The target was a sigma-24 subunit of RNA polymerase from Desulfatibacillum, or possibly one domain of it, belonging to the ECF subfamily of bacterial sigma factors. The site studied was a largely helical surface bearing aromatic, aliphatic and charged side chains.

Target sequence: MEFDSFYKEYRSKVFAYLLRMTGSKDLSMDLVQESFTRCLERYAGTERPGPLVFTIARNLVYDNHRRQARWDDREAPELESNADPETAFLKKEEVERVLKAMQRLPDSEKEALALATSKALTYREIAQVTGVSEANVKVRVHRARKSLRRFLEDMT

Starting 68-residue minibinder: MSKKEKKKITIKEIRLAFRVLIDLHQLFDENPDSFTEQERAEILDKAEKVLLELFREYERIEREEDDD

A model of the two together, with the target as the first chain:
């Protein structure tokens, strides 16, 4: 598959994964750029570009977290009606509520859920990206969903 | 040898095209009343098409260098 077709298929999936991991739209856009740029450099040598780009994205999340270079770039944009106020506000506020609840998850559960909800990888591929068994991935996803539901109920 | 004298698409051009796309998203977010949804979609689509073309040219150049 040509890289431009691969990018078009995966760009939103990788962005959503990064958004779930970081909780920041601006940071996630920067990490999408770096993920696909590094993926492009290695694309000719890979038979499994889906796992490759998610492995790169995952590594960038951990590197970025360690560096703490997000100070100015991490100022949360105001939740304001940048579009139709009623429609945009309801959808935007709900998405941000879920993202905030996701940041409360243990790292292993957040990661497994973020990858599973990307709809880009099988549980076997998620196991390869995360380095744990497929059975462990399923348990982590189950626990993550249960905890997330509880957190969202608490945020009424 | 003369292949290196052609205009070459590198990772630098890829990063620049990505940065333009990211900056446009930020511009639209910060200026919600300056553009319609249709105008935003058209501008973002054009910027993305440039990026996609650069991906294709990068791959084409990579194949040519591997053929020596």
């Amino acid at each position: 598959m040509e890289f431009d077709s691969f990018y078009k298929e995966y760009r939103s999936k990788v962005f959503a994964y990064l958004l779930r991991m970081t909780g920041s739209k601006d940071l996630s856009m920067d990490l999408v750029q770096e993920s696909f740029t590094r993926c492009l450099e290695r694309y000719a040598g890979t038979e499994r570009p889906g796992p490759l780009v998610f492995t790169i994205a995952r590594n960038l999340v951990y590197d970025n977290h360690r560096r703490q270079a997000r100070w100015d770039d991490r100022e949360a944009p105001e939740l304001e009606s940048n579009a139709d106020p009623e429609t945009a506000f309801l959808k935007k506020e709900e998405v941000e509520r879920v993202l905030k609840a996701m940041q409360r998850l243990p790292d292993s559960e957040k990661e497994a859920l973020a990858l599973a909800t990307s709809k880009a990888l099988t549980y076997r591929e998620i196991a390869q990206v995360t380095g744990v068994s497929e059975a462990n991935v399923k348990v982590r996803v189950h626990r993550a969903r249960k905890s997330l539901r509880r957190f969202l109920e608490d945020m009424t | 040898m003369s292949k290196k004298e052609k205009k070459k698409i590198t990772i630098k051009e890829i990063r620049l095209a990505f940065r333009v796309l990211i900056d446009l998203h930020q511009l639209f977010d910060e200026n919600p009343d300056s553009f319609t949804e249709q105008e935003r979609a058209e501008i973002l689509d054009k910027a993305e098409k440039v990026l996609l073309e650069l991906f294709r040219e990068y791959e084409r150049i990579e194949r040519e260098e591997d053929d020596d």

The binder faced the site with its second and third helices. Each candidate added mutations to the baseline, the best design up to that point, and was compared with it. All structures and effects described here were computed from predicted interfaces, and none was measured.

I14W+F18Q+L52I was predicted to be strongly deleterious. In the baseline, binder I14 rested on target L40, F18 on target Y7, Q33 and F36, and L52 on target D4, Y7 and K8. The candidate had no reliable pose. Replacing an aromatic ring with a polar amide while reshaping two other hydrophobic contacts plausibly spoiled the fit.

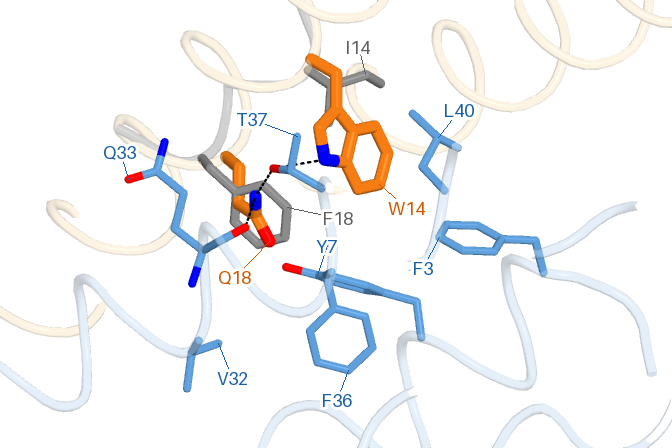
Binder F18Q and I14W near target Y7, Q33, F36 and L40, with old side chains gray, new ones orange and target residues blue. Dashes in these pictures mark polar contacts in a single prediction; only those that persist from model to model count as bonds in the text.

I22L+E48K+L52D was far less likely to bind, by the model. Binder I22 had touched target M29 and Q33, and E48 had formed a salt bridge with target R11. The complex could not be modelled with confidence, perhaps because lysine faced a like charge and aspartate brought a carboxylate close to target D4 and Y7.

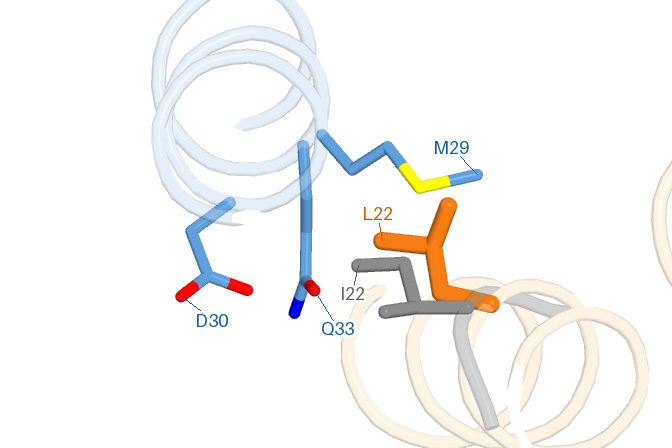
Binder I22L beside target M29, D30 and Q33.

R19H+H25F+F55Y was expected to reduce affinity sharply. Binder R19 had only grazed target Q33 and H25 had leaned on target M29, whereas F55 lay among target F3, D4, Y7 and L40. An added hydroxyl may be hard to accommodate there, but with no dependable pose the cause remained open.

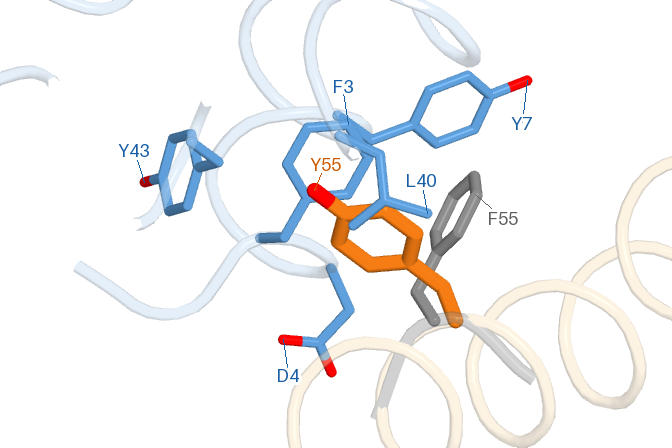
Binder F55Y, overlaid on the earlier pose, among target F3, D4, Y7, L40 and Y43.

H25M+Q26K+R40K was predicted to boost binding and became the baseline. Binder Q26 had lacked a steady partner, but K26 lay against target D26 and M29 and formed a salt bridge with target D30. M25 kept the contact with target M29, and position 40 gave up a marginal one with target N82. Binder R15 and R19 gained hydrogen bonds to target Q33, while I22 lost touch with it and binder E30 now sat near the like charge of target D26. A lysine suited to this acidic patch was the likeliest source of the gain, although it was not tested alone.

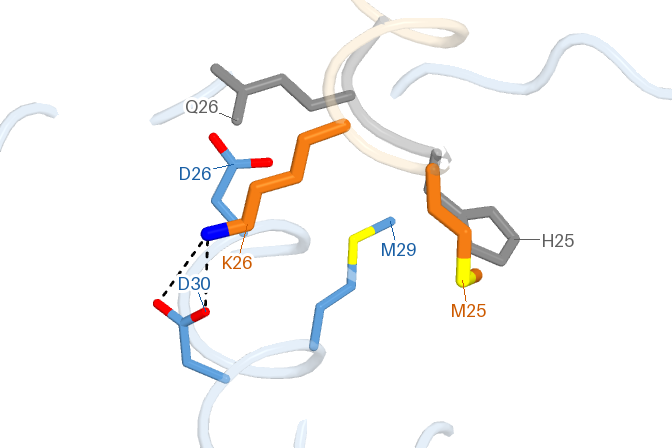
Binder Q26K and H25M with target D26, M29 and D30.

For R15L+L51F, the model made binding much less likely. Binder R15 had paired with target E34, lain against T37 and made a backbone hydrogen bond with Q33, despite the nearby positive charge of target R38. Binder L51 had just brushed target Y7. No credible pose emerged, which could reflect the lost charge pair or crowding by the new ring.

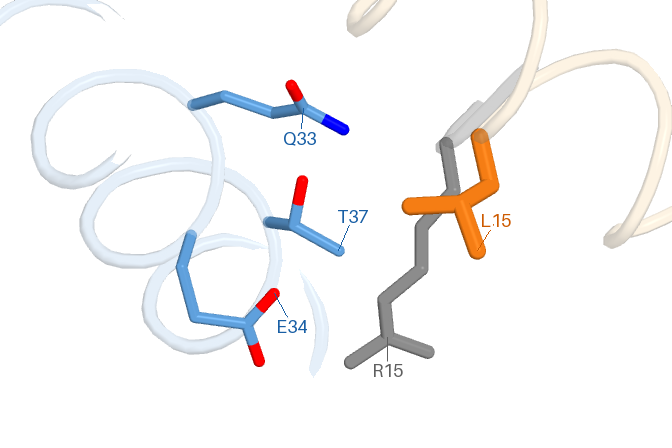
Binder R15L, overlaid on the earlier pose, with target Q33, E34 and T37.

I14L+F28N+Y58R was predicted to diminish binding greatly. Binder I14 and Y58 had both covered target L40, while F28 had no stable contact with the target. The candidate could not be placed reliably. Arginine is a poor substitute for a ring against leucine, and losing F28 may also have affected the binder's own fold.

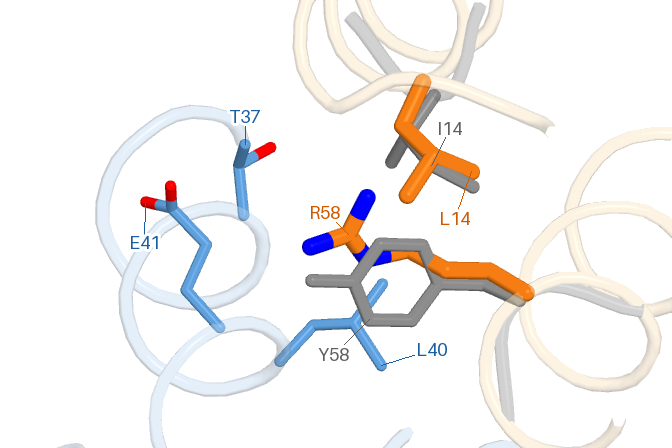
Binder Y58R and I14L, overlaid on the earlier pose, near target T37, L40 and E41.

A large drop in affinity was expected from I11N+I14F+E48W. Binder I11 had sat against target T37 and E41, I14 against target L40, and E48 opposite target R11. The binding mode became uncertain, possibly because the mutations together removed an aliphatic contact, added bulk and eliminated a salt bridge.

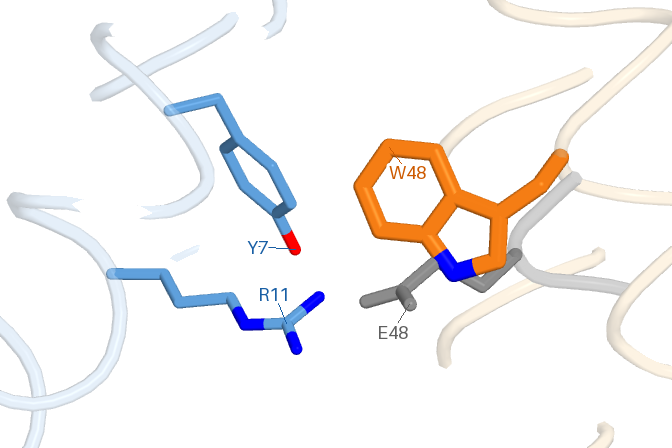
Binder E48W near target Y7 and R11.

E13D+E30R was expected to enhance affinity, and both mutations were carried into the baseline. Position 13 had no steady target contact before or after. At binder position 30, a glutamate close to target D26 gave way to an arginine that formed a salt bridge with it. Turning repulsion into attraction probably accounted for the improvement.

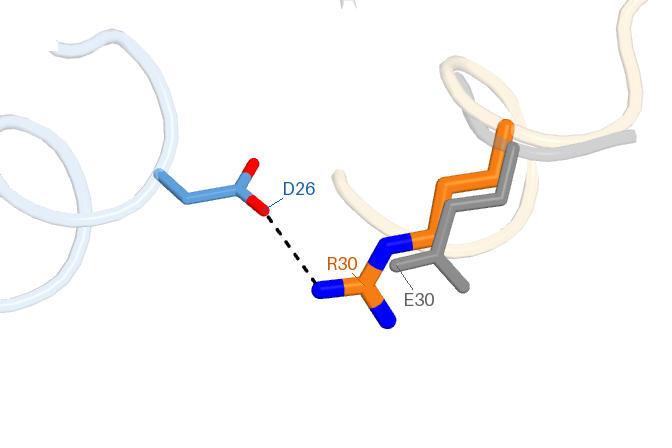
Binder E30R opposite target D26.

V50R+R56K was predicted to be neutral, so the baseline stood. Position 50 remained clear of the target, and binder K56 reproduced both the packing and the salt bridge of R56 with target D4. Either long, positive side chain apparently served.

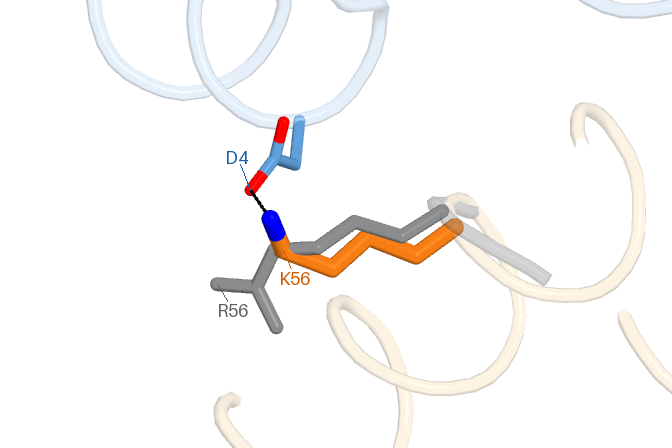
Binder R56K beside target D4.

R19Q+E39Q+A41K left predicted binding essentially unchanged and was not adopted. Binder R19 by now formed a salt bridge with target D30 and a hydrogen bond with target Q33, and glutamine kept only the latter. Positions 39 and 41 did not engage the target. The bridge seemed dispensable, perhaps because binder K26 also paired with target D30.

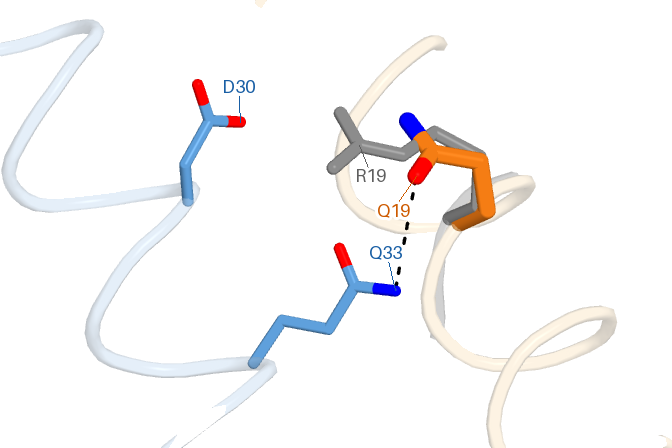
Binder R19Q with target D30 and Q33.

R19Q+I22V was about as likely to bind as the baseline, by the model, and did not replace it. Binder Q19 again held target Q33 without the bridge to D30. V22 kept the contact of I22 with target M29 and also reached Q33, suggesting that a smaller branched side chain was sufficient.

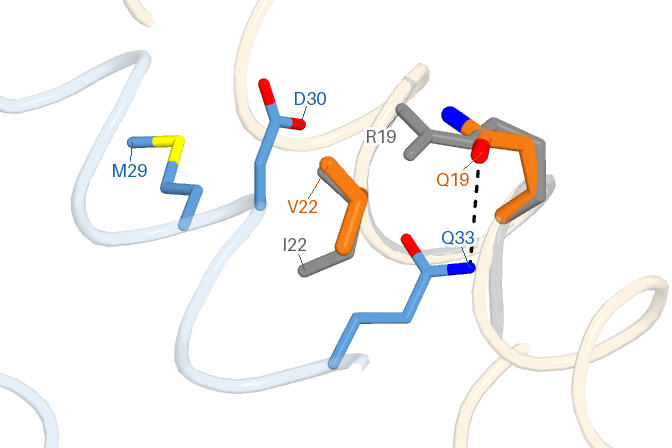
Binder I22V and R19Q near target M29, D30 and Q33.

The predicted effect of R19Q+A41K+I61V was neutral, and the baseline was retained. Binder Q19 lost the salt bridge but lay against target Q33 as well as hydrogen bonding to it. Positions 41 and 61 had no lasting target contacts in either form, consistent with the lack of effect.

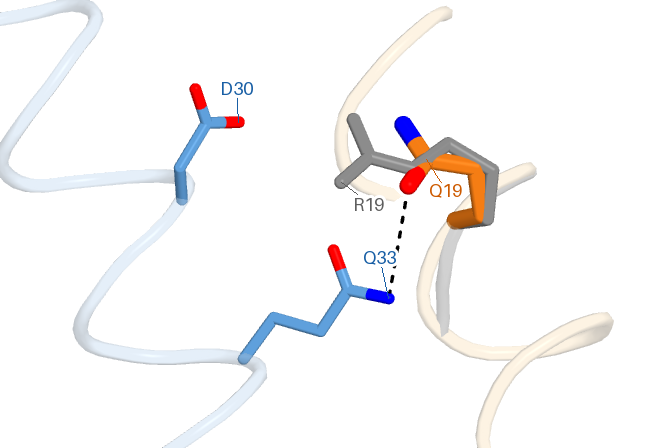
Binder R19Q alongside target D30 and Q33.

With L51Y+Y58H, binding was predicted to diminish severely. Binder L51 had rested on target Y7 and Y58 on target L40, and the candidate yielded no trustworthy pose. Like phenylalanine earlier, tyrosine may have been too large at position 51, while histidine offered target L40 a smaller, more polar ring.

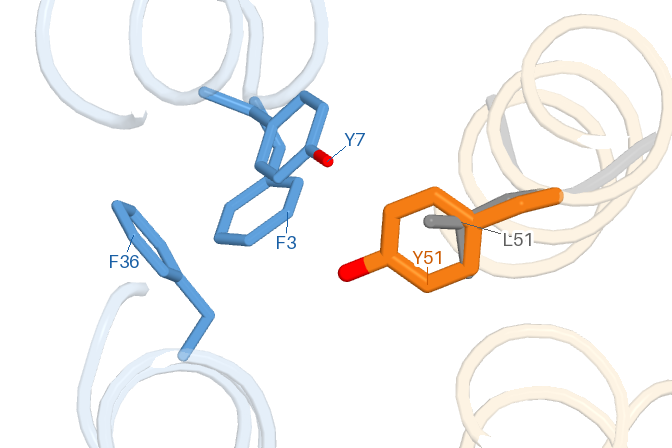
Binder L51Y near target F3, Y7 and F36.

R15H+K26H+R63Y was predicted to be highly deleterious. Binder H15 kept the backbone hydrogen bond with target Q33 but lost the contacts with E34 and T37. H26 still touched target D26 and M29, and hydrogen bonded to D26, but no longer paired with D30. Y63 exchanged a salt bridge with target E2 for a glancing contact with target A44. Binder R30 also lost its bridge to target D26, and D29 its packing against target K25. Histidine and tyrosine, being largely uncharged, presumably could not replace the positive charges along this acidic surface.

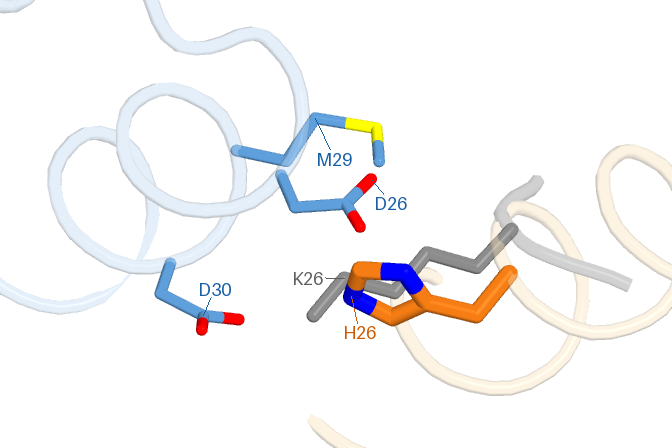
Binder K26H with target D26, M29 and D30.

R15M+R19Q+E59N was expected to reduce affinity substantially. Binder M15 preserved the contacts with target Q33 and T37 but not the bridge to E34, and Q19 scarcely reached Q33. Binder E59 had lain against target F3 and hydrogen bonded to its backbone, whereas N59 bonded to target E2 instead. Binder I11 also lost target T37. Since R19Q was tolerated elsewhere, positions 15 and 59 were the more likely causes.

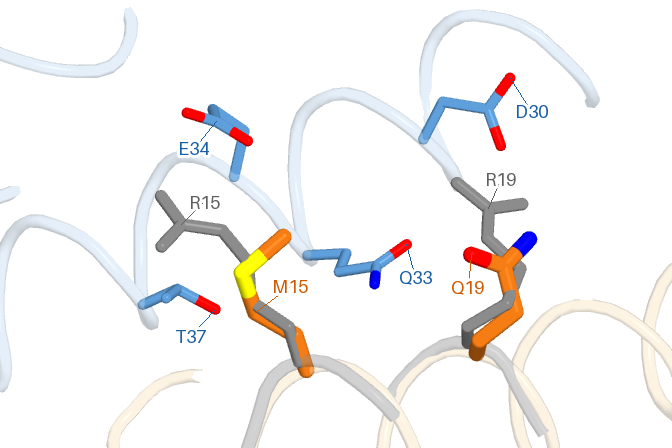
Binder R15M and R19Q near target D30, Q33, E34 and T37.

No appreciable change in affinity was expected from R19Q+L54Y, which was set aside. Binder Q19 again kept only the hydrogen bond with target Q33, and position 54 stayed out of contact. Binder I22 regained target Q33 while I11 lost target T37, so that loss was apparently tolerable.

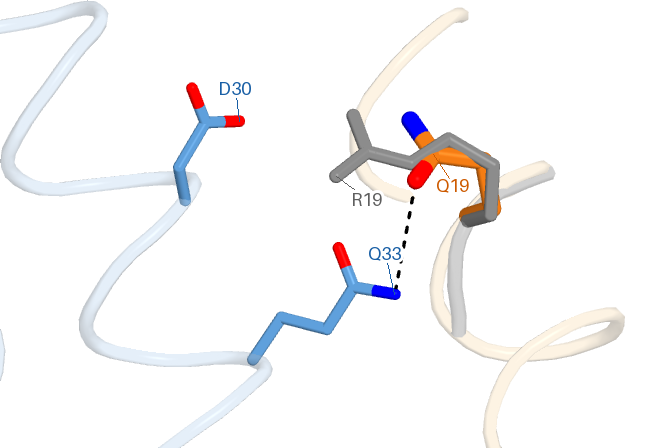
Binder R19Q next to target D30 and Q33.

E48V+E59F made binding far less likely, by the model. Binder V48 abandoned the salt bridge with target R11. F59 lay against target F3, L40 and Y43 but could not hydrogen bond to the F3 backbone. Binder I11 lost target T37, and R15 lost its backbone bond with target Q33 and moved away from R38. The added hydrophobic contact seemingly did not compensate for the lost polar ones, even with the like charge near target E2 removed.

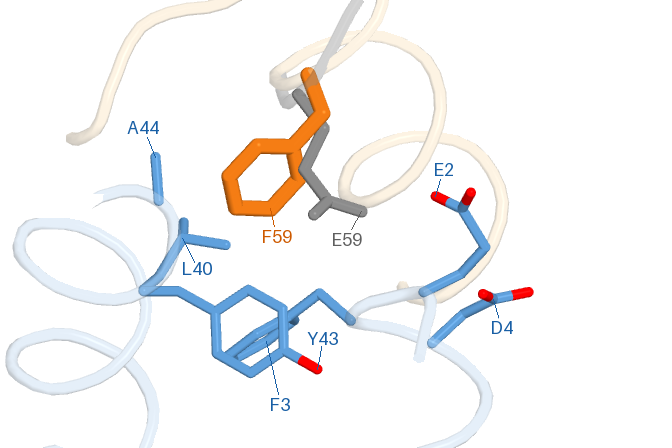
Binder E59F among target E2, F3, D4, L40, Y43 and A44.

I22V+I61V was predicted to be neutral and left the baseline in place. Binder V22 touched target M29 as I22 had, and position 61 remained off the interface. Removing a methyl group from each appeared to cost little.

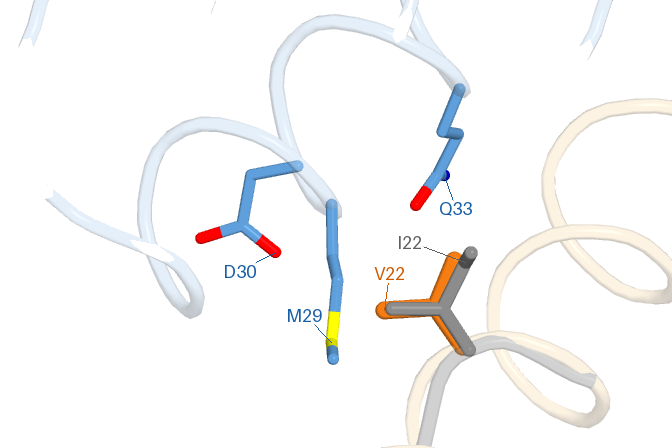
Binder I22V beside target M29, D30 and Q33.

K26V+F55W+E59K was predicted to diminish binding drastically. Binder K26 had bridged to target D30, F55 had sat in the hydrophobic patch around target F3, Y7 and L40, and E59 had bonded to the F3 backbone. No convincing pose was found. Valine lacks the charge, tryptophan may not fit, and lysine cannot accept a hydrogen bond as glutamate does, so any of the three could have contributed.

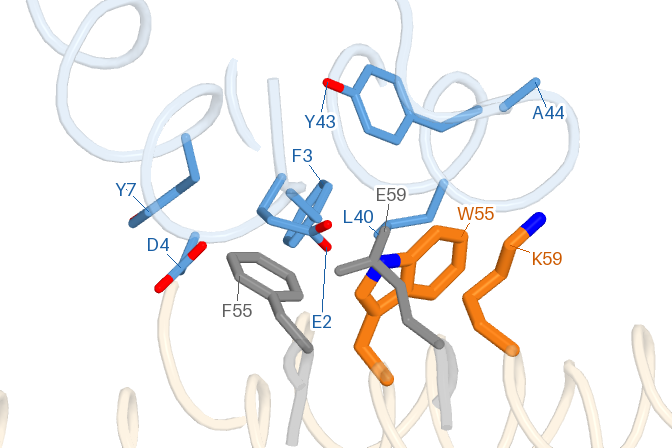
Binder F55W and E59K near target E2, F3, D4, Y7, L40, Y43 and A44.

The best design overall combined H25M+Q26K+R40K with E13D+E30R. It had a confidently modelled interface and was more likely to bind than the starting design, by the model.

Final sequence: MSKKEKKKITIKDIRLAFRVLIDLMKLFDRNPDSFTEQEKAEILDKAEKVLLELFREYERIEREEDDD

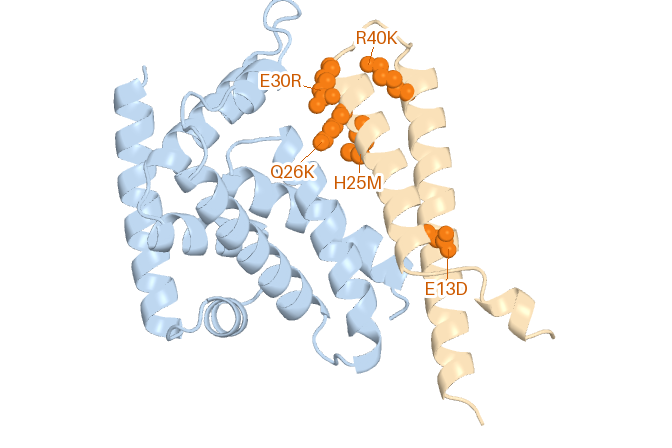
The final complex, with the target pale blue, the binder pale orange and side chains that differ from the start shown as orange spheres.

Taken together, the predictions favored a closely fitted hydrophobic center bordered by complementary charges. On the binder, that meant phenylalanines at 18 and 55, and I14, L51, L52 and Y58, covering target F3, Y7, F36 and L40, with I11 against target T37. Target M29 was suited by methionine at 25 and isoleucine or valine at 22. The gains accompanied K26 and R30 facing target D30 and D26. The predictions also favored retaining binder R15 against target E34, D29 against K25, E48 against R11, E59 at the F3 backbone and R63 against E2. Position 56 accepted arginine or lysine opposite target D4, and position 19 arginine or glutamine at target Q33. The changes to avoid were added bulk or polarity in the center, an acidic residue facing target D26, and removal of the flanking charge pairs other than that of R19. Because every mutation was tested in combination, these preferences for individual positions remained inferences.